Nanobody design against a DUF971 protein

The target is a DUF971 domain-containing protein from a Planctomycetaceae bacterium, possibly one domain of a longer chain. Its site consists mainly of strand residues near the N-terminus, a second strand farther along the chain, and the adjoining loops.

Target sequence: MQSPSNIKVHKQQRVLELIWSPDDISQLPFQYVRQHCRCAVCVDEFTGKQLLDPLTIPADLDLVDVALAGNYAMKFRWSDGHDSGLFTWDHLRQISQNSDHK

Starting nanobody (VHH) sequence: QVQLQESGGGLVQAGGSLRLSCAASGTVSGIYYMGWYRQAPGKERELVAGIYSDGSIEYADSVKGRFTISRDNAKNTVYLQMNSLKPEDTAVYYCAVELRDESSDYWYALYWGQGTQVTVSS

In silico complex, binder last:
């Protein structure tokens, strides 16, 4: 999966913008991205069940830092203190393909 | 908006040299990082070299001593001098630019170039 050509983090709208091509742009609310974290705190490694309760995600969640994780992913730090998740380009593409978030 | 233009790729014999350039145009204030990544067929994109706004530089272990990254701030351009090229260096090379600007509607942006092919023949 190819990475987006652009990524923008919008502070007022609380939206992660992923530009895959001029005609393929995703705008993902911070809460939506946060609830799709796949780290071991958020998803049981053995069973695959979601451990993260979406109701515990603050309505005013902010994305407070981002970094490229070496070769293939973004690492996000959230205002709730969570920073253990990696979002690969494939993962970001999968959650972006939900038509509710185009 | 920022647009990135990579150049300098091509076909070269093992042991040869190439110099890649990436020019950033548009609104380029707030540049935090400029760097190069590469992706060979069937492999993950990987870091090659990067330079941060404070001047600190990083290199992948596989290119240390052979590749040199530099920047021309007046032209908003990053360069990758690649010496002693090996067939294993064959890949599409991508420029990446991170902007951090707290005064903008978006405080973070990442841009990727379209890529430039480097082919090293044995």

All structures and binding effects described here are computed, and none is measured. Numbering is sequential along each chain and follows no antibody scheme.

At the start, the binder's CDR3 loop pairs its backbone with the target's S5 to V9 strand, while binder R100 forms a salt bridge with target D65. Every substitution is in the binder. Each variant is built on and compared with the reference, the best design so far.

In the computational model, do Y32H, D54S and A109G together tighten or loosen the complex?

Prediction: They loosen it. Binder Y32 in CDR1 and D54 in CDR2 have no lasting target contact, and A109 in CDR3 only grazes target I7 and K8. The variant has no reliable placement on the target. Glycine may make the paired strand too flexible, but its effect cannot be separated from the others.

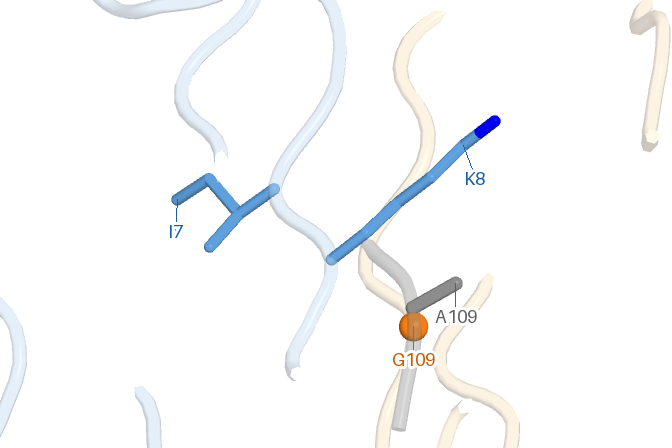
A109G beside target I7 and K8, with the old side chain in gray, the new in orange and target residues in blue. Throughout, dashed lines are the polar contacts of just the one model drawn; some don't hold up in repeat predictions, and the text doesn't count them.

Is the combination Y106F, Y108P and Y111N a predicted upgrade?

Prediction: No, a large downgrade, with no dependable pose. In the reference, binder Y106 and Y111 lie against target K8, while Y108 shares a backbone hydrogen bond with target V9 and rests on V66 and M74. Proline lacks both the aromatic ring and a backbone NH, making it a plausible cause.

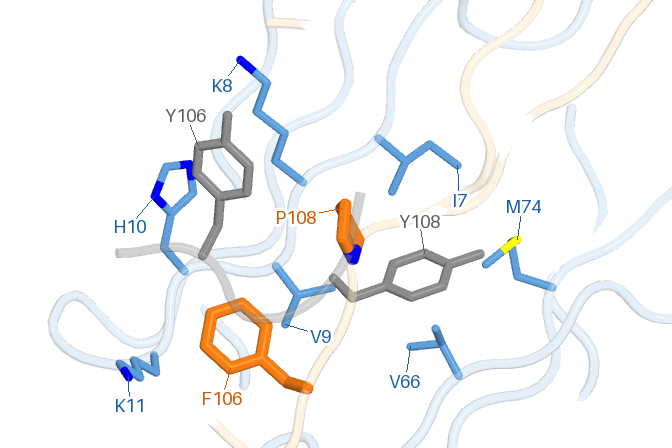
Y108P and Y106F, overlaid on the earlier pose, near target K8, V9, H10, V66 and M74.

What is the expected effect of W107L on binding?

Prediction: It is expected to diminish binding. Leucine keeps the backbone bond to target V9 and the packing on V9, K11 and L63, but no longer reaches V64, D65 or V66. Binder Y37 gains contact with target N71, yet the broad tryptophan ring apparently matters more.

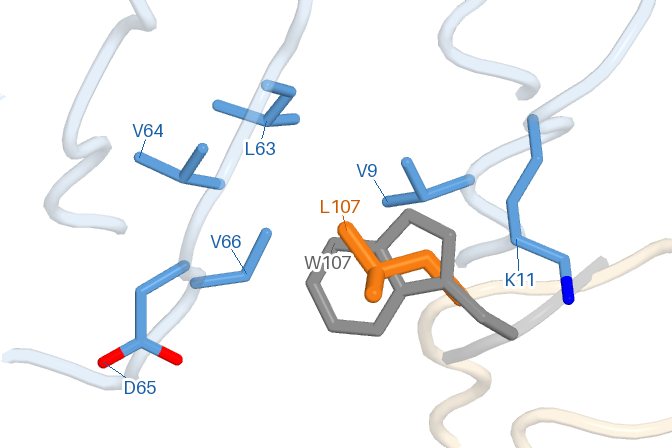
W107L among target V9, K11, L63, V64, D65 and V66.

Does E98Y tighten or loosen the modelled complex?

Prediction: It loosens it greatly. Binder E98, at the base of CDR3, only brushes target L68, and with tyrosine the model finds no convincing pose. So faint a contact does not explain the loss.

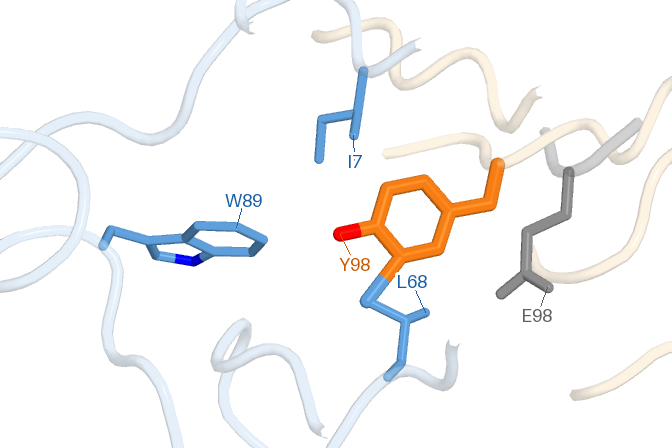
E98Y near target I7, L68 and W89.

Is A109I an upgrade in the model?

Prediction: No, a downgrade. Where alanine skims target I7 and K8, isoleucine packs against I7, V9 and V66 and makes a backbone hydrogen bond with I7. The added contacts do not account for the result; the extra bulk may strain the strand pairing.

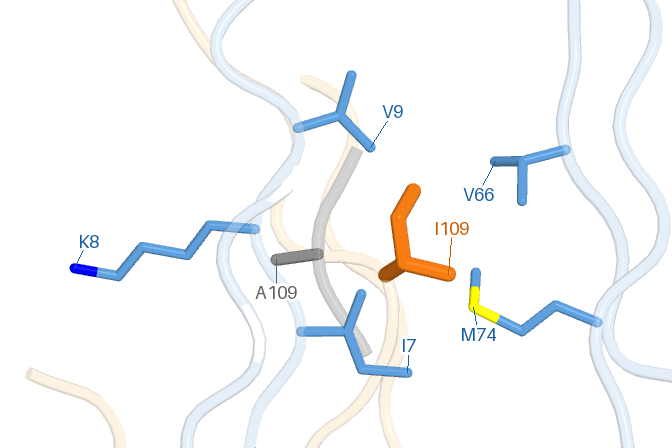
A109I beside target I7, K8, V9 and V66.

How are S104A, Y106D and Y111W together expected to affect binding?

Prediction: They are expected to enhance it, and this variant becomes the reference. Binder position 104 gives up a marginal contact with target K11. D106 loses the tyrosine's packing on target K8 but hydrogen-bonds to H10, and W111 still covers target N6 and K8.

Elsewhere, binder Y37 and R45 gain packing on target N71, and D105 on K11, while hydrogen bonds from binder W107 to target V9 and from W112 to S3 disappear. No single substitution can be credited.

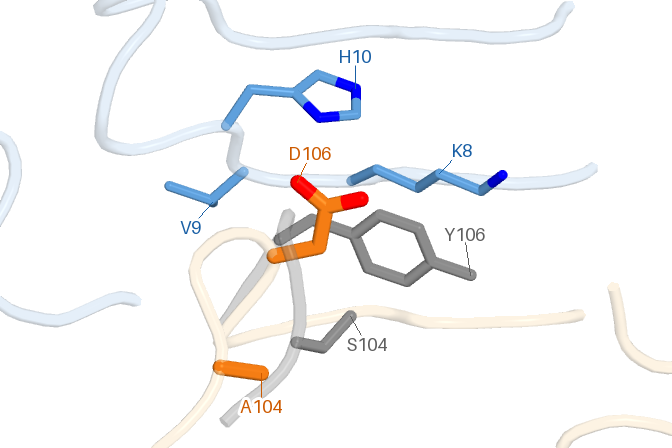
Y106D and S104A with target K8, V9 and H10.

In the model, do R100W, D105R and L110T tighten or loosen the complex?

Prediction: They loosen it greatly, leaving no trustworthy pose. Tryptophan cannot supply the salt bridge from binder R100 to target D65. Arginine reverses the charge of binder D105, which lies by target K11 and Q12. Threonine offers less hydrophobic surface than binder L110 presents to target I7 and L68. Any of these could contribute.

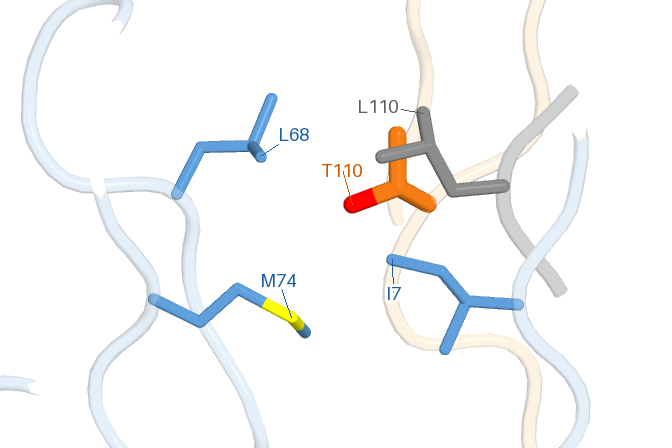
L110T near target I7, L68 and M74.

Do W107S, A109V and L110I amount to a predicted upgrade?

Prediction: No, a large downgrade, and the binder's position becomes uncertain. Serine removes the ring that covers target V9, L63, V64 and D65, while the other substitutions put beta-branched residues along the paired strand. The earlier W107L and A109I results suggest that both positions may share the blame.

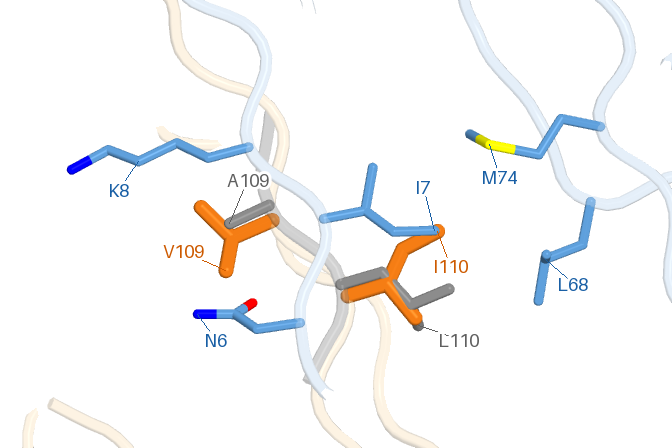
L110I and A109V beside target N6, I7, K8 and L68.

What should D105F, D106A and L110R do to binding?

Prediction: They are expected to diminish it sharply, and no credible pose emerges. The variant removes the side chains that hydrogen-bond to the target's Q12 backbone and to H10. It also puts a charge where leucine meets target I7 and L68, probably a poor match for that nonpolar patch.

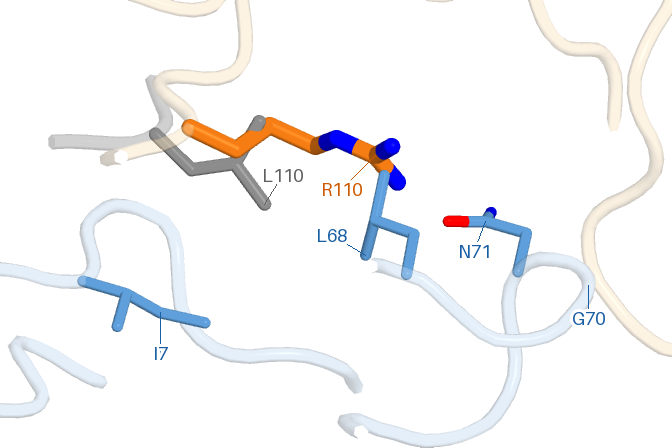
L110R, overlaid on the earlier pose, near target I7, L68, G70 and N71.

Does D105M alone tighten or loosen the computed complex?

Prediction: It loosens it greatly, and the model cannot place the binder with confidence. Binder D105 pairs its backbone with target K11 and hydrogen-bonds to the backbone of Q12. Methionine has no carboxylate, so this isolated change suggests that a short, acidic hydrogen-bond acceptor helps secure this end of the loop.

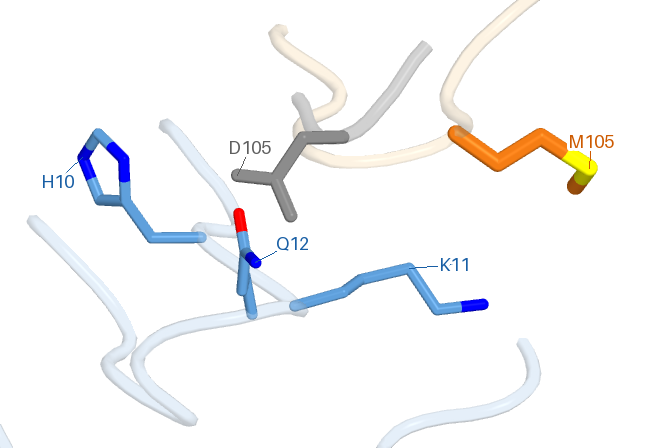
D105M beside target H10, K11 and Q12.

Is the set D105Y, D106T and L110W a predicted upgrade?

Prediction: No, a large downgrade without a reliable pose. The aspartates facing target H10, K11 and Q12 are both replaced, and tryptophan may crowd target I7 and L68. Given D105M, the loss of binder D105 could be enough on its own.

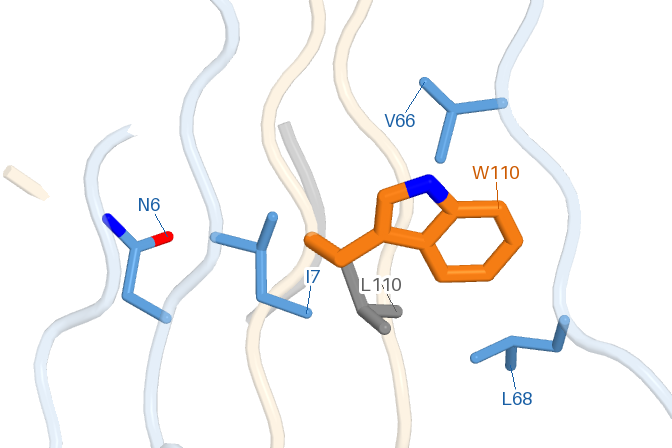
L110W near target N6, I7, V66 and L68.

What effect on binding is expected from D106V?

Prediction: It is expected to enhance binding, and the variant becomes the reference. Valine gives up the hydrogen bond to target H10 but packs against both H10 and K8. Binder W107 regains its backbone bond with target V9 and its contact with K11, while D105 stops packing on K11. Valine favors strand geometry, which may help the backbones pair.

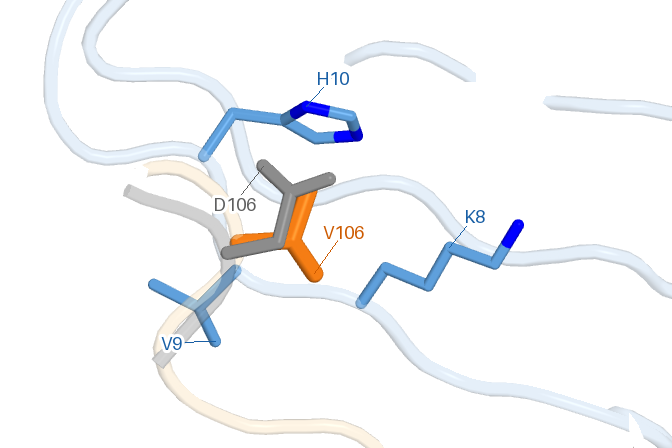
D106V with target K8, V9 and H10.

In the model, do D105H, Y108F and L110S tighten or loosen the complex?

Prediction: They loosen it greatly, and no convincing pose remains. Histidine replaces the carboxylate by target Q12, phenylalanine drops the hydroxyl from the ring on target V9, V66 and M74, and serine leaves little to cover I7 and L68. Their separate effects are unresolved.

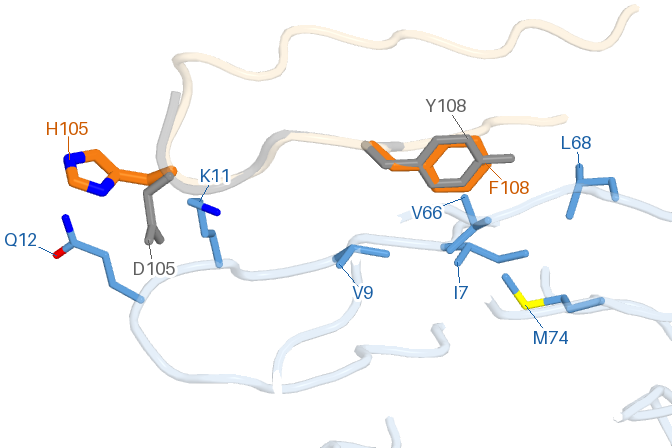
Y108F and D105H near target V9, K11, Q12, V66 and M74.

Are I57T, L110V and W111Y together a predicted upgrade?

Prediction: Yes, an upgrade, and they carry forward into the reference. Binder position 57, in CDR2, makes no lasting target contact either way. V110 loses a hydrogen bond to target N6 but keeps the backbone pairing with I7 and the packing on I7 and L68. The restored Y111 reaches target K8 as well as N6.

Binder A109 now packs on target K8, and W112 on P4 and I7. The smaller side chains may let the strand settle closer, though no substitution is isolated.

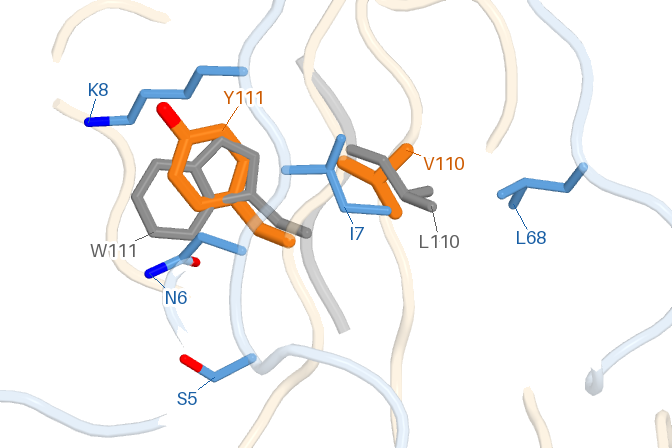
L110V and W111Y along target S5, N6, I7, K8 and L68.

What is the expected effect of D105K, Y108F and V110I on binding?

Prediction: They are expected to diminish it sharply. Binder F108 and I110 keep their predecessors' contacts. K105 retains the backbone bond with target K11 but loses both hydrogen bonding and packing at Q12. That loss, with a positive charge now near K11, is the likeliest explanation and agrees with D105M.

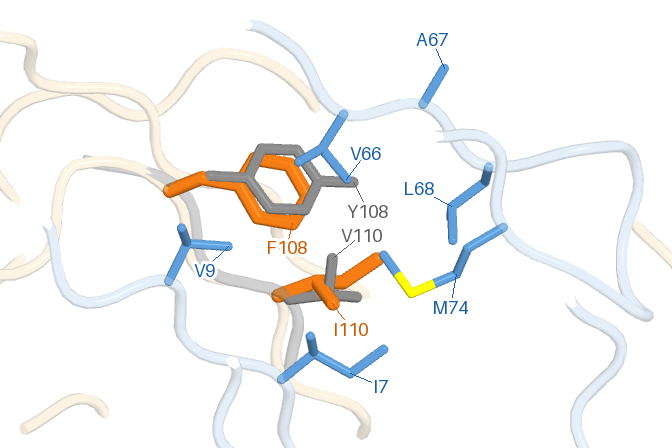
Y108F and V110I near target I7, V9, V66 and L68.

Do R100Y, D105H and A109F tighten or loosen the modelled complex?

Prediction: They loosen it greatly, with no dependable placement. The variant removes the arginine that engages target D65 and the V66 backbone, and the aspartate by Q12. It also puts a large ring where alanine meets target K8. Each is a plausible liability.

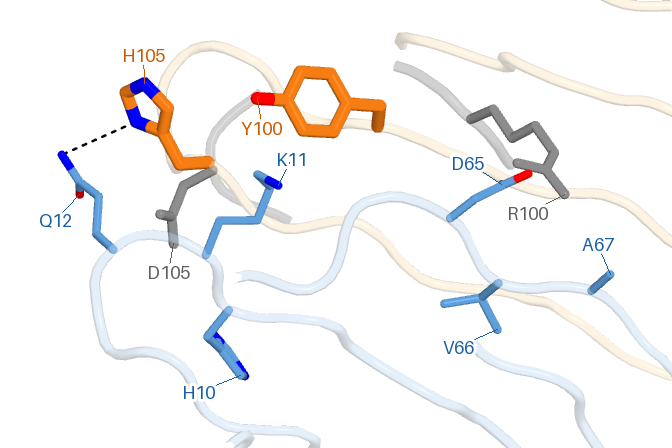
D105H and R100Y near target K11, Q12, D65 and V66.

Is the combination V106Y, A109G and V110L an upgrade in the model?

Prediction: No, a large downgrade, and the pose becomes uncertain. The replaced residues rest on target I7, K8, H10 and L68. Tyrosine and leucine both occur at these positions in the starting complex, which casts suspicion on glycine, although losing the valines may also matter.

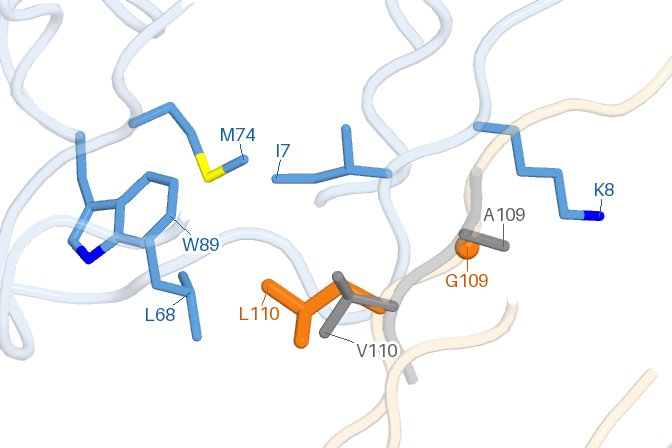
V110L and A109G near target I7, K8 and L68.

The best design carries I57T, S104A, Y106V and L110V. It is predicted to bind far better than the start, with moderate confidence in its interface.

Final nanobody sequence: QVQLQESGGGLVQAGGSLRLSCAASGTVSGIYYMGWYRQAPGKERELVAGIYSDGSTEYADSVKGRFTISRDNAKNTVYLQMNSLKPEDTAVYYCAVELRDESADVWYAVYWGQGTQVTVSS

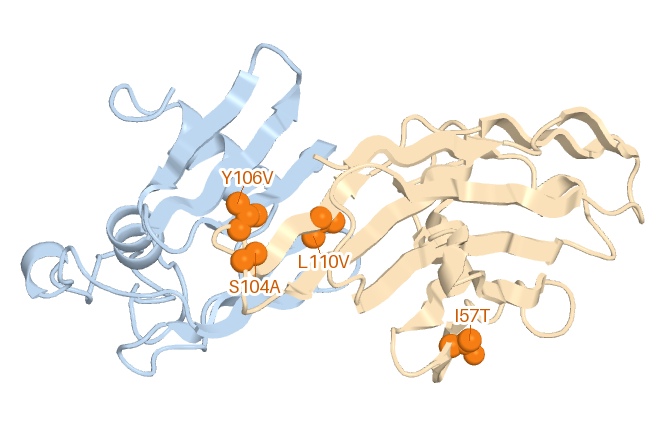
The final complex, with the target in pale blue, the binder in pale orange and side chains that differ from the start as orange spheres.

The predictions favor a binder whose CDR3 and adjacent framework pair their backbone with target S5, I7, V9 and K11. They favor aspartate at binder position 105 by target Q12, valine at 106 against K8 and H10, and the broad ring of W107 over V9, L63 and V66, with alanine preferred to isoleucine at 109.

The best model also has binder R100 paired with target D65, Y108 on V9 and V66, a compact hydrophobic V110 on I7 and L68, Y111 on N6 and K8, and W112 spanning P4, I7, L68 and W89. These choices are less certain, since none is tested alone.

The predictions argue against replacing binder D105, shrinking W107, enlarging A109 or putting tyrosine at 98. On weaker evidence from combined substitutions, they also discourage removing R100, placing glycine or proline in the paired strand, and using polar or very bulky residues at 110.